Design review of a minibinder against a Chloroflexota response regulator

The surface covered by the binder consists of a helix, the loop that follows it and a neighbouring strand, with hydrophobic side chains lying between charged ones. It belongs to a two-component system response regulator from unclassified Chloroflexota.

Target sequence: MRAHRRAARDRDHPSPDLGYPRDRMPDPLNGPAKRVVIGEDDEPIAVLLRDAINDQPGYQAVVVADGRKALDGARDGHPDLLILDIMMPGLSGFEVYDRIRADAATATLPVLFISAAVDHFAEDFLRRGITDVIAKPFELNDVLDRVRAICPPAA

Starting design, a minibinder of 64 residues: DEELEMEERIFKENLERYLEVFKKIEAHPDKHDEEYEELIEELEYYKDIAIFFFIRVIKKRQSQ

A model of the two together, with the target as the first chain:
């Protein structure tokens, strides 16, 4: 997107990279925090997760409250991690997951499920080979530890 | 701990087997022959073991 960000002054960057602010894809030299999209329609939980992750050095989190927006965020936002609840308006978390895995552009995106009724959904997780699951209710530090394990911060 | 690591290993091995059998079932052309019925039985065996350890592993990770 953007030229190197001395952009106002050196719009024509001498190296062959990008000199361009429209670029939403930062390179390693300008790398932002790890980006997390959270699909969760329970607002108190969503805000808690967002704020807790945003408080961690090296992370940025946004929340969406329906499955269509979660899918769009995964495709367009180029996140480093997608956190999904199962029960959401629009697309369920499983429907979002299936579409992400079917699209080559997002097929390797790490996904962490945070779910009520894990016993009830166990076979649905197994059929998809999903192992990154946290049951509700959860301790916030367990979620943060798992996020850091799946998606370590940049050095 | 060693128990969690062992249970994770059992879970992952049975999950792999479950997924392999599941793909064979989806690809099987005749859903009424003896081979299909044997695949269904094998699927249920690995599913039962995988679900049991899946739930144990999930709950133990959260207590740590």

The structures and binding effects described here may be plausible, but all were computed and none was measured.

The starting binder met the target with two helices. From the first, Phe11 rested on target Thr131, while Leu15, Tyr18, Leu19 and Phe22 gathered around target Leu126 and Arg127. From the second, Lys47 formed a salt bridge with target Glu123, Ala50, Ile51, Phe54 and Ile55 lay along the target helix, and Ile58, Arg61 and Gln62 reached the loop and strand.

The first mutant was I25V/I55F. Binder Ile25, in the first helix, had no lasting contact with the target, while Ile55, in the second, lay against target Asp119. By the model, the pair made the design less likely to bind, and it was dropped. The mutant could not be placed on the target with confidence. A rigid aromatic ring may have been too bulky for position 55, although this mutant alone could not separate the two substitutions.

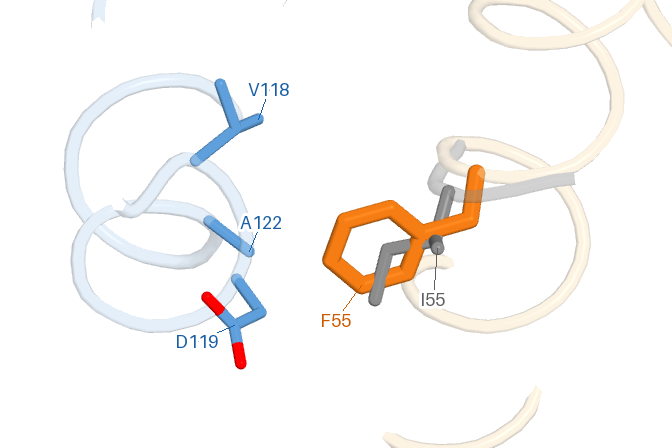
Binder substitution I55F is shown near target Val118, Asp119 and Ala122, with the old side chain in gray, the new one in orange and the target residues in blue. Here and below, any dashes link polar atoms that lie close in one sampled model; a bond that most other predictions lack is treated as absent in the text.

K23A/I55L, also made from the starting design, replaced the same isoleucine beside target Asp119, together with Lys23, a first-helix residue outside the interface. This mutant was predicted to be more likely to bind and became the best design so far. Leu55 kept the contact with Asp119 and also reached target Val118, while Ala23 stayed clear of the target. Leucine branches farther from the backbone than isoleucine, which may have helped it meet the hydrophobic valine. Alanine favors helices, however, and could have shared in the gain.

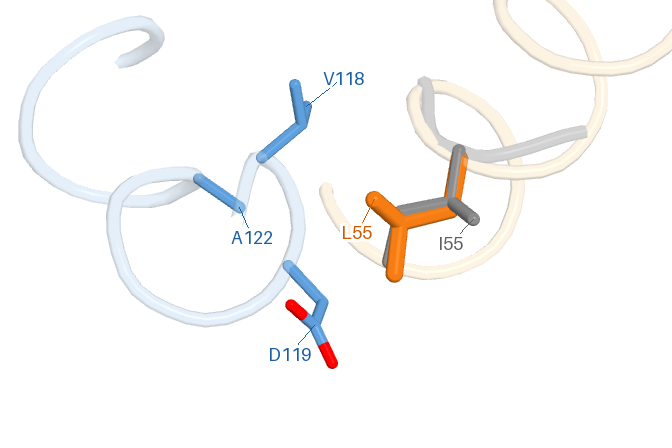
Binder substitution I55L is shown with target Val118, Asp119 and Ala122.

Y45F removed the hydroxyl from a tyrosine in the binder's second helix that had no regular partner on the target. The model rated the mutant more likely to bind, so the substitution was carried forward. Phe45 did not engage the target either, and the contacts leave the gain unexplained.

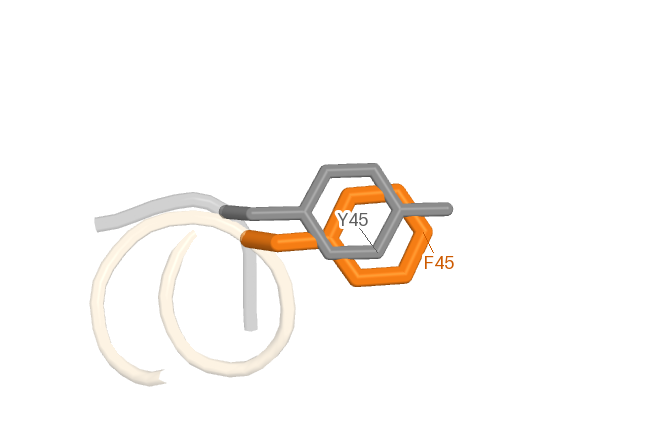
Binder substitution Y45F is shown, with no target residue near enough to draw.

K12R exchanged one positive side chain for another in the binder's first helix, where Lys12 had made no persistent contact. The predicted likelihood of binding stayed about the same, and lysine was retained. Arg12 only grazed Thr131 in the target loop, probably too lightly to matter.

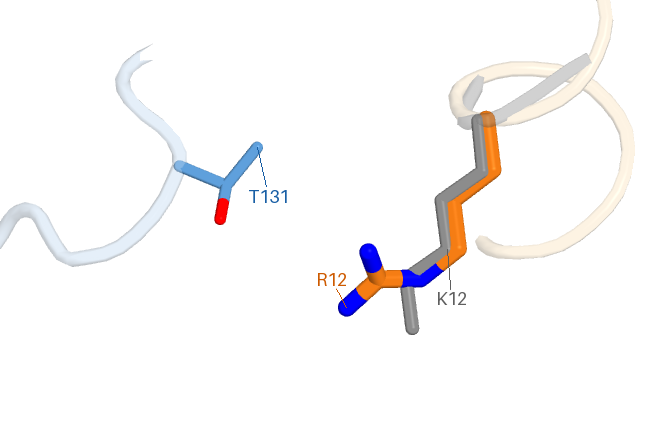
Binder substitution K12R is shown beside target Thr131.

Q62Y altered the far end of the second helix. In the best design so far, Gln62 lay against target Ile134 and Ala135 and formed hydrogen bonds to the backbone of Ala135 and Pro137. With tyrosine there, the design was far less likely to bind by the model, and the substitution was discarded. No reliable bound arrangement emerged. Glutamine's slim, flexible side chain ends in an amide well suited to exposed backbone, and a large ring probably could not reproduce that geometry.

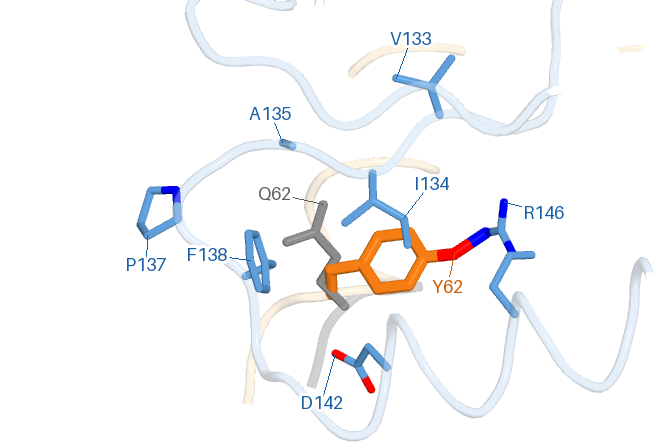
Binder substitution Q62Y is shown among target residues including Ile134, Ala135, Pro137 and Phe138.

L19Y/F22V changed two first-helix residues that both leaned on target Arg127. Binding became less likely in the prediction, and neither substitution was kept. Tyr19 still lay against Arg127 and added hydrogen bonds to the backbone of target Leu126, Arg127 and Gly129, whereas Val22 lost touch with the target. The short valine may have left the arginine less covered, or the tyrosine's new bonds may not have repaid the cost of displacing water. Either way, additional hydrogen bonds did not guarantee a better design.

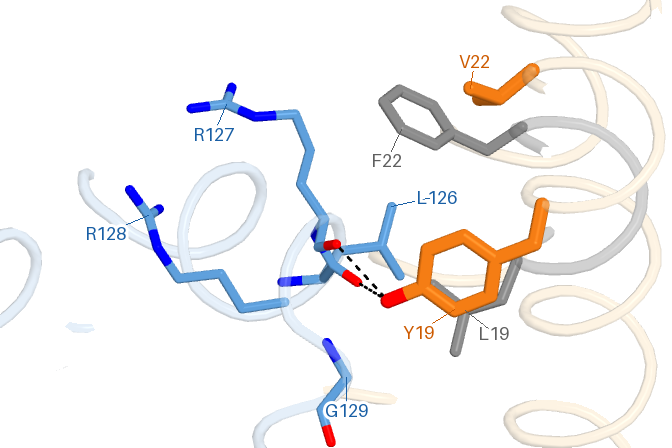
Binder substitutions L19Y/F22V are shown with target Leu126, Arg127, Arg128 and Gly129.

L55S put a small polar residue in place of the binder leucine that covered target Val118 and Asp119. The model judged this mutant far less likely to bind, so Leu55 stayed. The binder no longer had a well-defined position on the target. Serine offers little nonpolar surface to a valine and supports a helix less well than leucine. Taken with the earlier mutants, this suggested that position 55 needed a medium-sized aliphatic side chain.

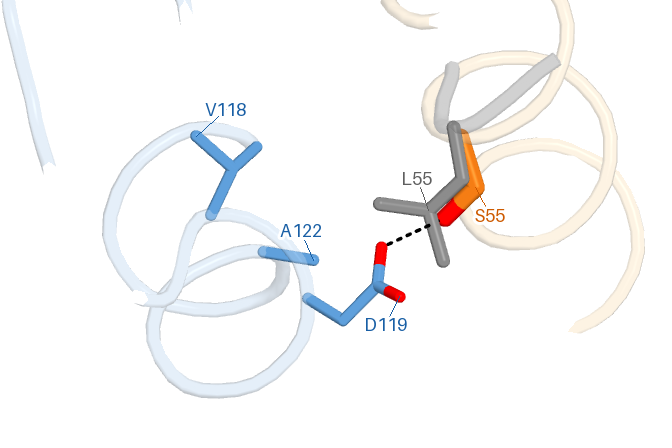
Binder substitution L55S is shown facing target Val118, Asp119 and Ala122.

L15V shortened a first-helix side chain that sat on target Leu126. The result was less likely to bind, according to the model, and was set aside. Val15 still touched Leu126, and binder Lys47 now did too, but binder Gln62 lost its hydrogen bond to the backbone of target Pro137. These distant changes suggested that the binder had shifted to accommodate the shorter residue. Valine's weaker preference for helices may also have counted.

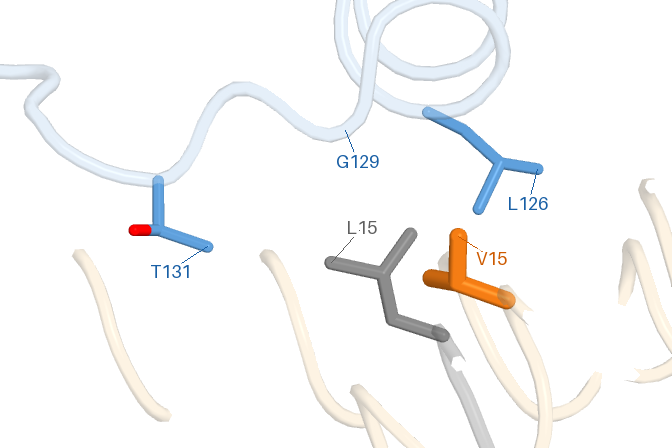
Binder substitution L15V is shown with target Leu126, Gly129 and Thr131.

E7L replaced a glutamate early in the first helix that had no stable contact with the target. The mutant came out more likely to bind in the model and became the best design so far. Leu7 also remained outside the interface, so no direct contact accounts for the result. Removing a negative charge from a very acidic stretch might have steadied the helix, but that is conjecture.

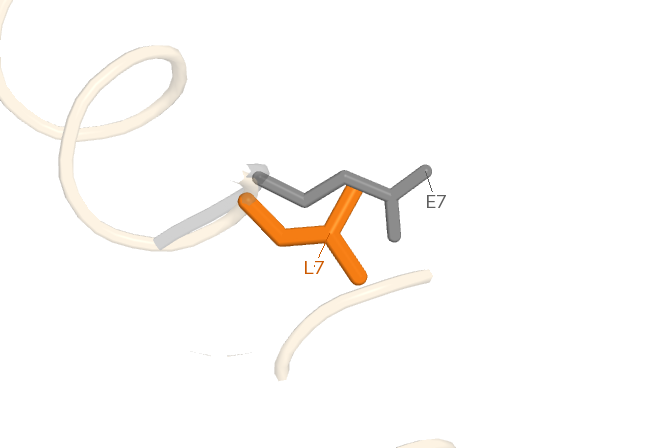
Binder substitution E7L is shown, with no target residue within drawing distance.

R17K/F22L combined two substitutions in the first helix, where Arg17 had not engaged the target and Phe22 had rested on target Arg127. Together they made binding more likely by the model, and both were carried forward. Lys17 stayed off the interface, Leu22 kept the contact with Arg127, and binder Ala50 ceased to touch target Leu126. Unlike the earlier valine, leucine was apparently long enough to reach the arginine, whose side chain has a nonpolar stem. Neither substitution was tried alone, so the credit belongs to the pair.

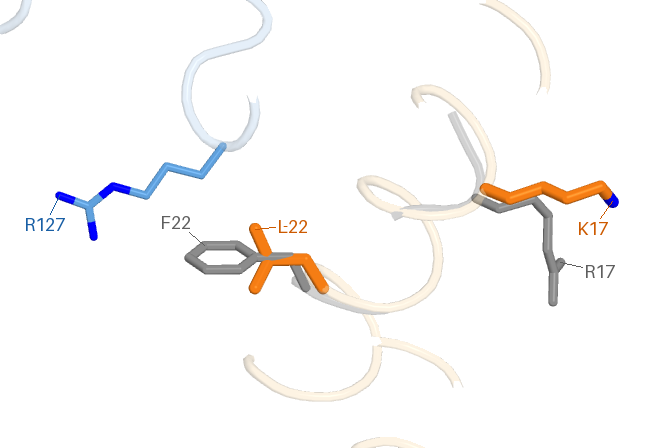
Binder substitutions R17K/F22L are shown with target Arg127.

I25V was then made on its own, trimming a methyl group from a binder residue that still had no target partner. The model found the mutant more likely to bind, and it became the best design so far. Val25 made no lasting contact either, so the interface offered no explanation. The result did point to I55F as the probable liability in the first mutant, although the surrounding sequence had changed since then.

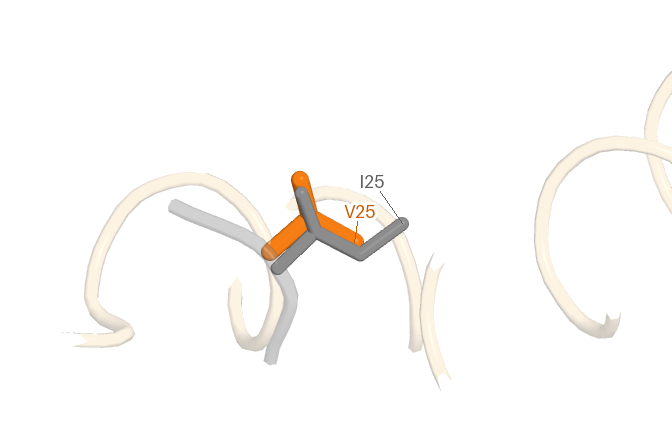
Binder substitution I25V is shown, with no target residue close enough to appear.

R61I/Q62A replaced two polar residues at the end of the second helix. Arg61 had formed a hydrogen bond to the backbone of target Thr131 while sitting near the like charge of target Arg146. Gln62 had lain against target Ile134 and Ala135 and bonded to the latter's backbone. By the model, this mutant was far less likely to bind, and it was not kept. Ile61 merely brushed target Asp142 and Arg146, and Ala62 scarcely reached Asp142. Losing the backbone bonds and the packing on the strand probably outweighed any relief of charge repulsion, though each substitution's share is unknown.

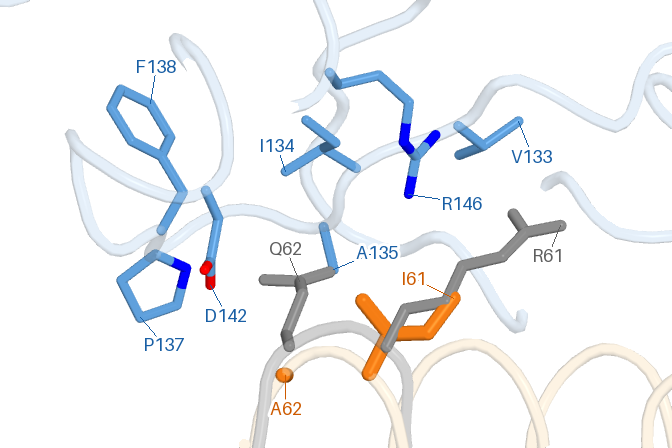
Binder substitutions R61I/Q62A are shown with target residues including Ile134, Ala135, Asp142 and Arg146.

F54R introduced a charge at the centre of the interface, where binder Phe54 had nestled among target Val118, Ala122, Phe125, Leu126 and Val133. Predicted binding became far less likely, and phenylalanine was retained. Arg54 traded that packing for a hydrogen bond to the backbone of target Ile130. Binder Leu55 and Ile58 lost their respective contacts with target Val118 and Val133, and binder Arg61 lost its bond to target Thr131. New contacts from binder Lys47 and Ala50 to target Leu126, and from Gln62 to the target backbone at Pro137, did not compensate. The hydrophobic patch probably could not accommodate a charged group, forcing the interface to rearrange.

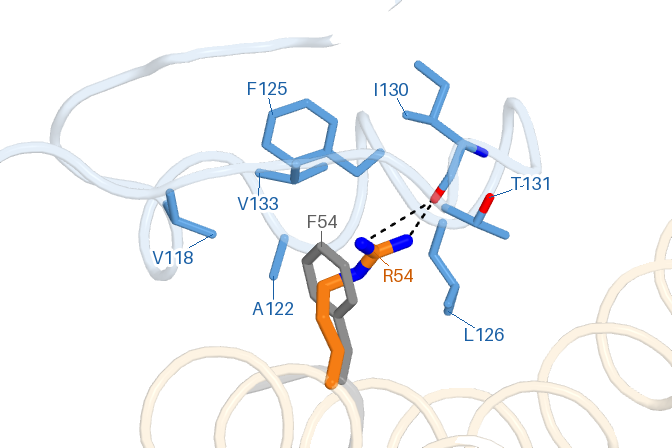
Binder substitution F54R is shown among target residues including Val118, Ala122, Phe125, Leu126, Ile130 and Val133.

I58V shortened the second-helix residue that rested on Val133 in the target strand. The model considered the mutant about as likely to bind as the best design so far, which therefore kept Ile58. Val58 made only glancing contact with target Val133 and Ala135. Close packing at this position seemed to contribute little, at least while the side chain stayed hydrophobic.

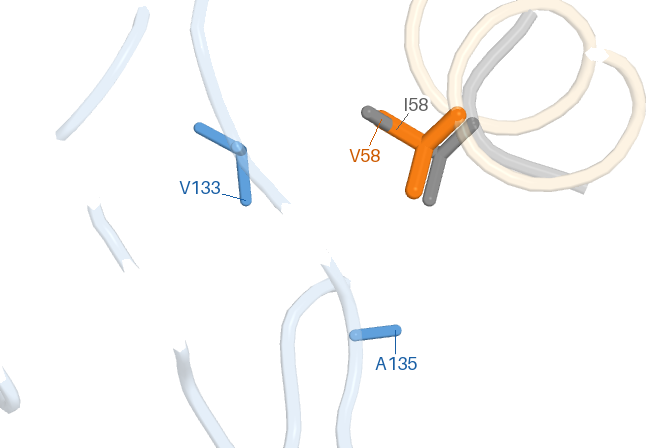
Binder substitution I58V is shown beside target Val133 and Ala135.

L15K placed a long, charged side chain where binder Leu15 had met target Leu126. This made the design less likely to bind by the model, and leucine stayed. Lys15 still lay against Leu126 and binder Ala50 regained contact with it, but binder Phe11 and Phe54 both drew away from that residue. Lysine's carbon chain could apparently stand in for part of the leucine, while its charged tip may have disturbed the surrounding hydrophobic cluster. As with valine, simply touching Leu126 was not enough.

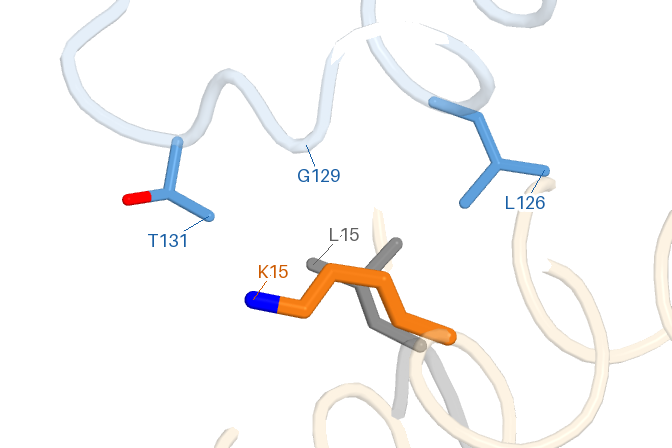
Binder substitution L15K is shown with target Leu126, Gly129 and Thr131.

Y18N/L19D put short polar residues into the first helix, where Tyr18 had covered target Leu126 and Arg127 and Leu19 had lain against Arg127. The mutant was far less likely to bind in the model and was discarded. Its placement on the target was too uncertain for new contacts to be read. The loss of nonpolar cover over the end of the target helix was a likely cause, and asparagine and aspartate are also poor helix formers. Their separate effects could not be distinguished.

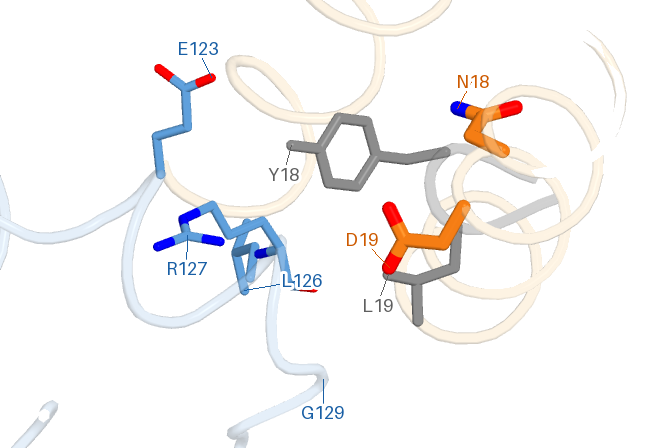
Binder substitutions Y18N/L19D are shown overlaid on the earlier design's pose, with target Glu123, Leu126, Arg127 and Gly129.

The best design overall was the one obtained with the single I25V substitution, and it carried E7L/R17K/F22L/K23A/I25V/Y45F/I55L relative to the start. By the model, it was far more likely to bind than the starting design, and its interface was predicted with confidence.

Final design: DEELEMLERIFKENLEKYLEVLAKVEAHPDKHDEEYEELIEELEFYKDIAIFFFLRVIKKRQSQ

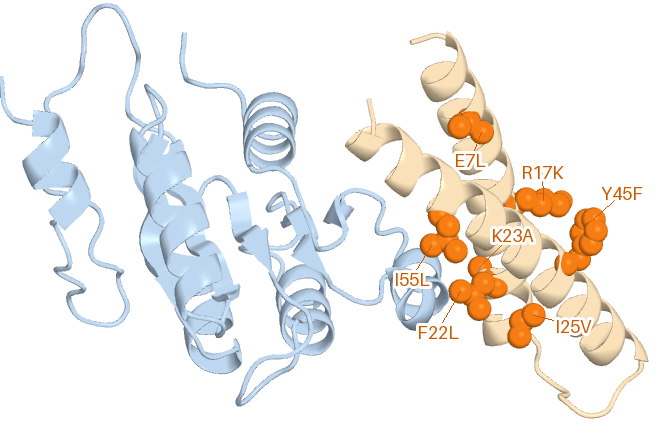
The whole final complex is shown with the target in pale blue, the binder in pale orange and the side chains that differ from the start as orange spheres.

Against this target, the predictions favor a hydrophobic centre with polar anchors at its edges. On the binder's second helix, that means an aromatic Phe54 in the patch formed by target Val118, Ala122, Phe125, Leu126 and Val133, with Ile51 beside it and a medium aliphatic residue such as Leu55 over target Val118 and Asp119. Position 58 accepted either isoleucine or valine. On the first helix, they favor Leu15 on target Leu126, flanked by Phe11 and Tyr18, and nonpolar side chains at 19 and 22 long enough to reach target Arg127. The polar anchors were binder Arg61 and Gln62, bonded to the target backbone at Thr131 and Ala135. The salt bridge from binder Lys47 to target Glu123 was also present in the final design, but positions 11, 47 and 51 were never varied.

The predictions argue against a positive charge at binder position 15 or 54, valine at 15, serine and probably an aromatic ring at 55, short polar residues at 18 and 19 together, a bulky ring at 62, and removal of both backbone anchors. Most of the retained substitutions lay outside the interface, so the predictions favor preserving these central contacts while varying the helices around them.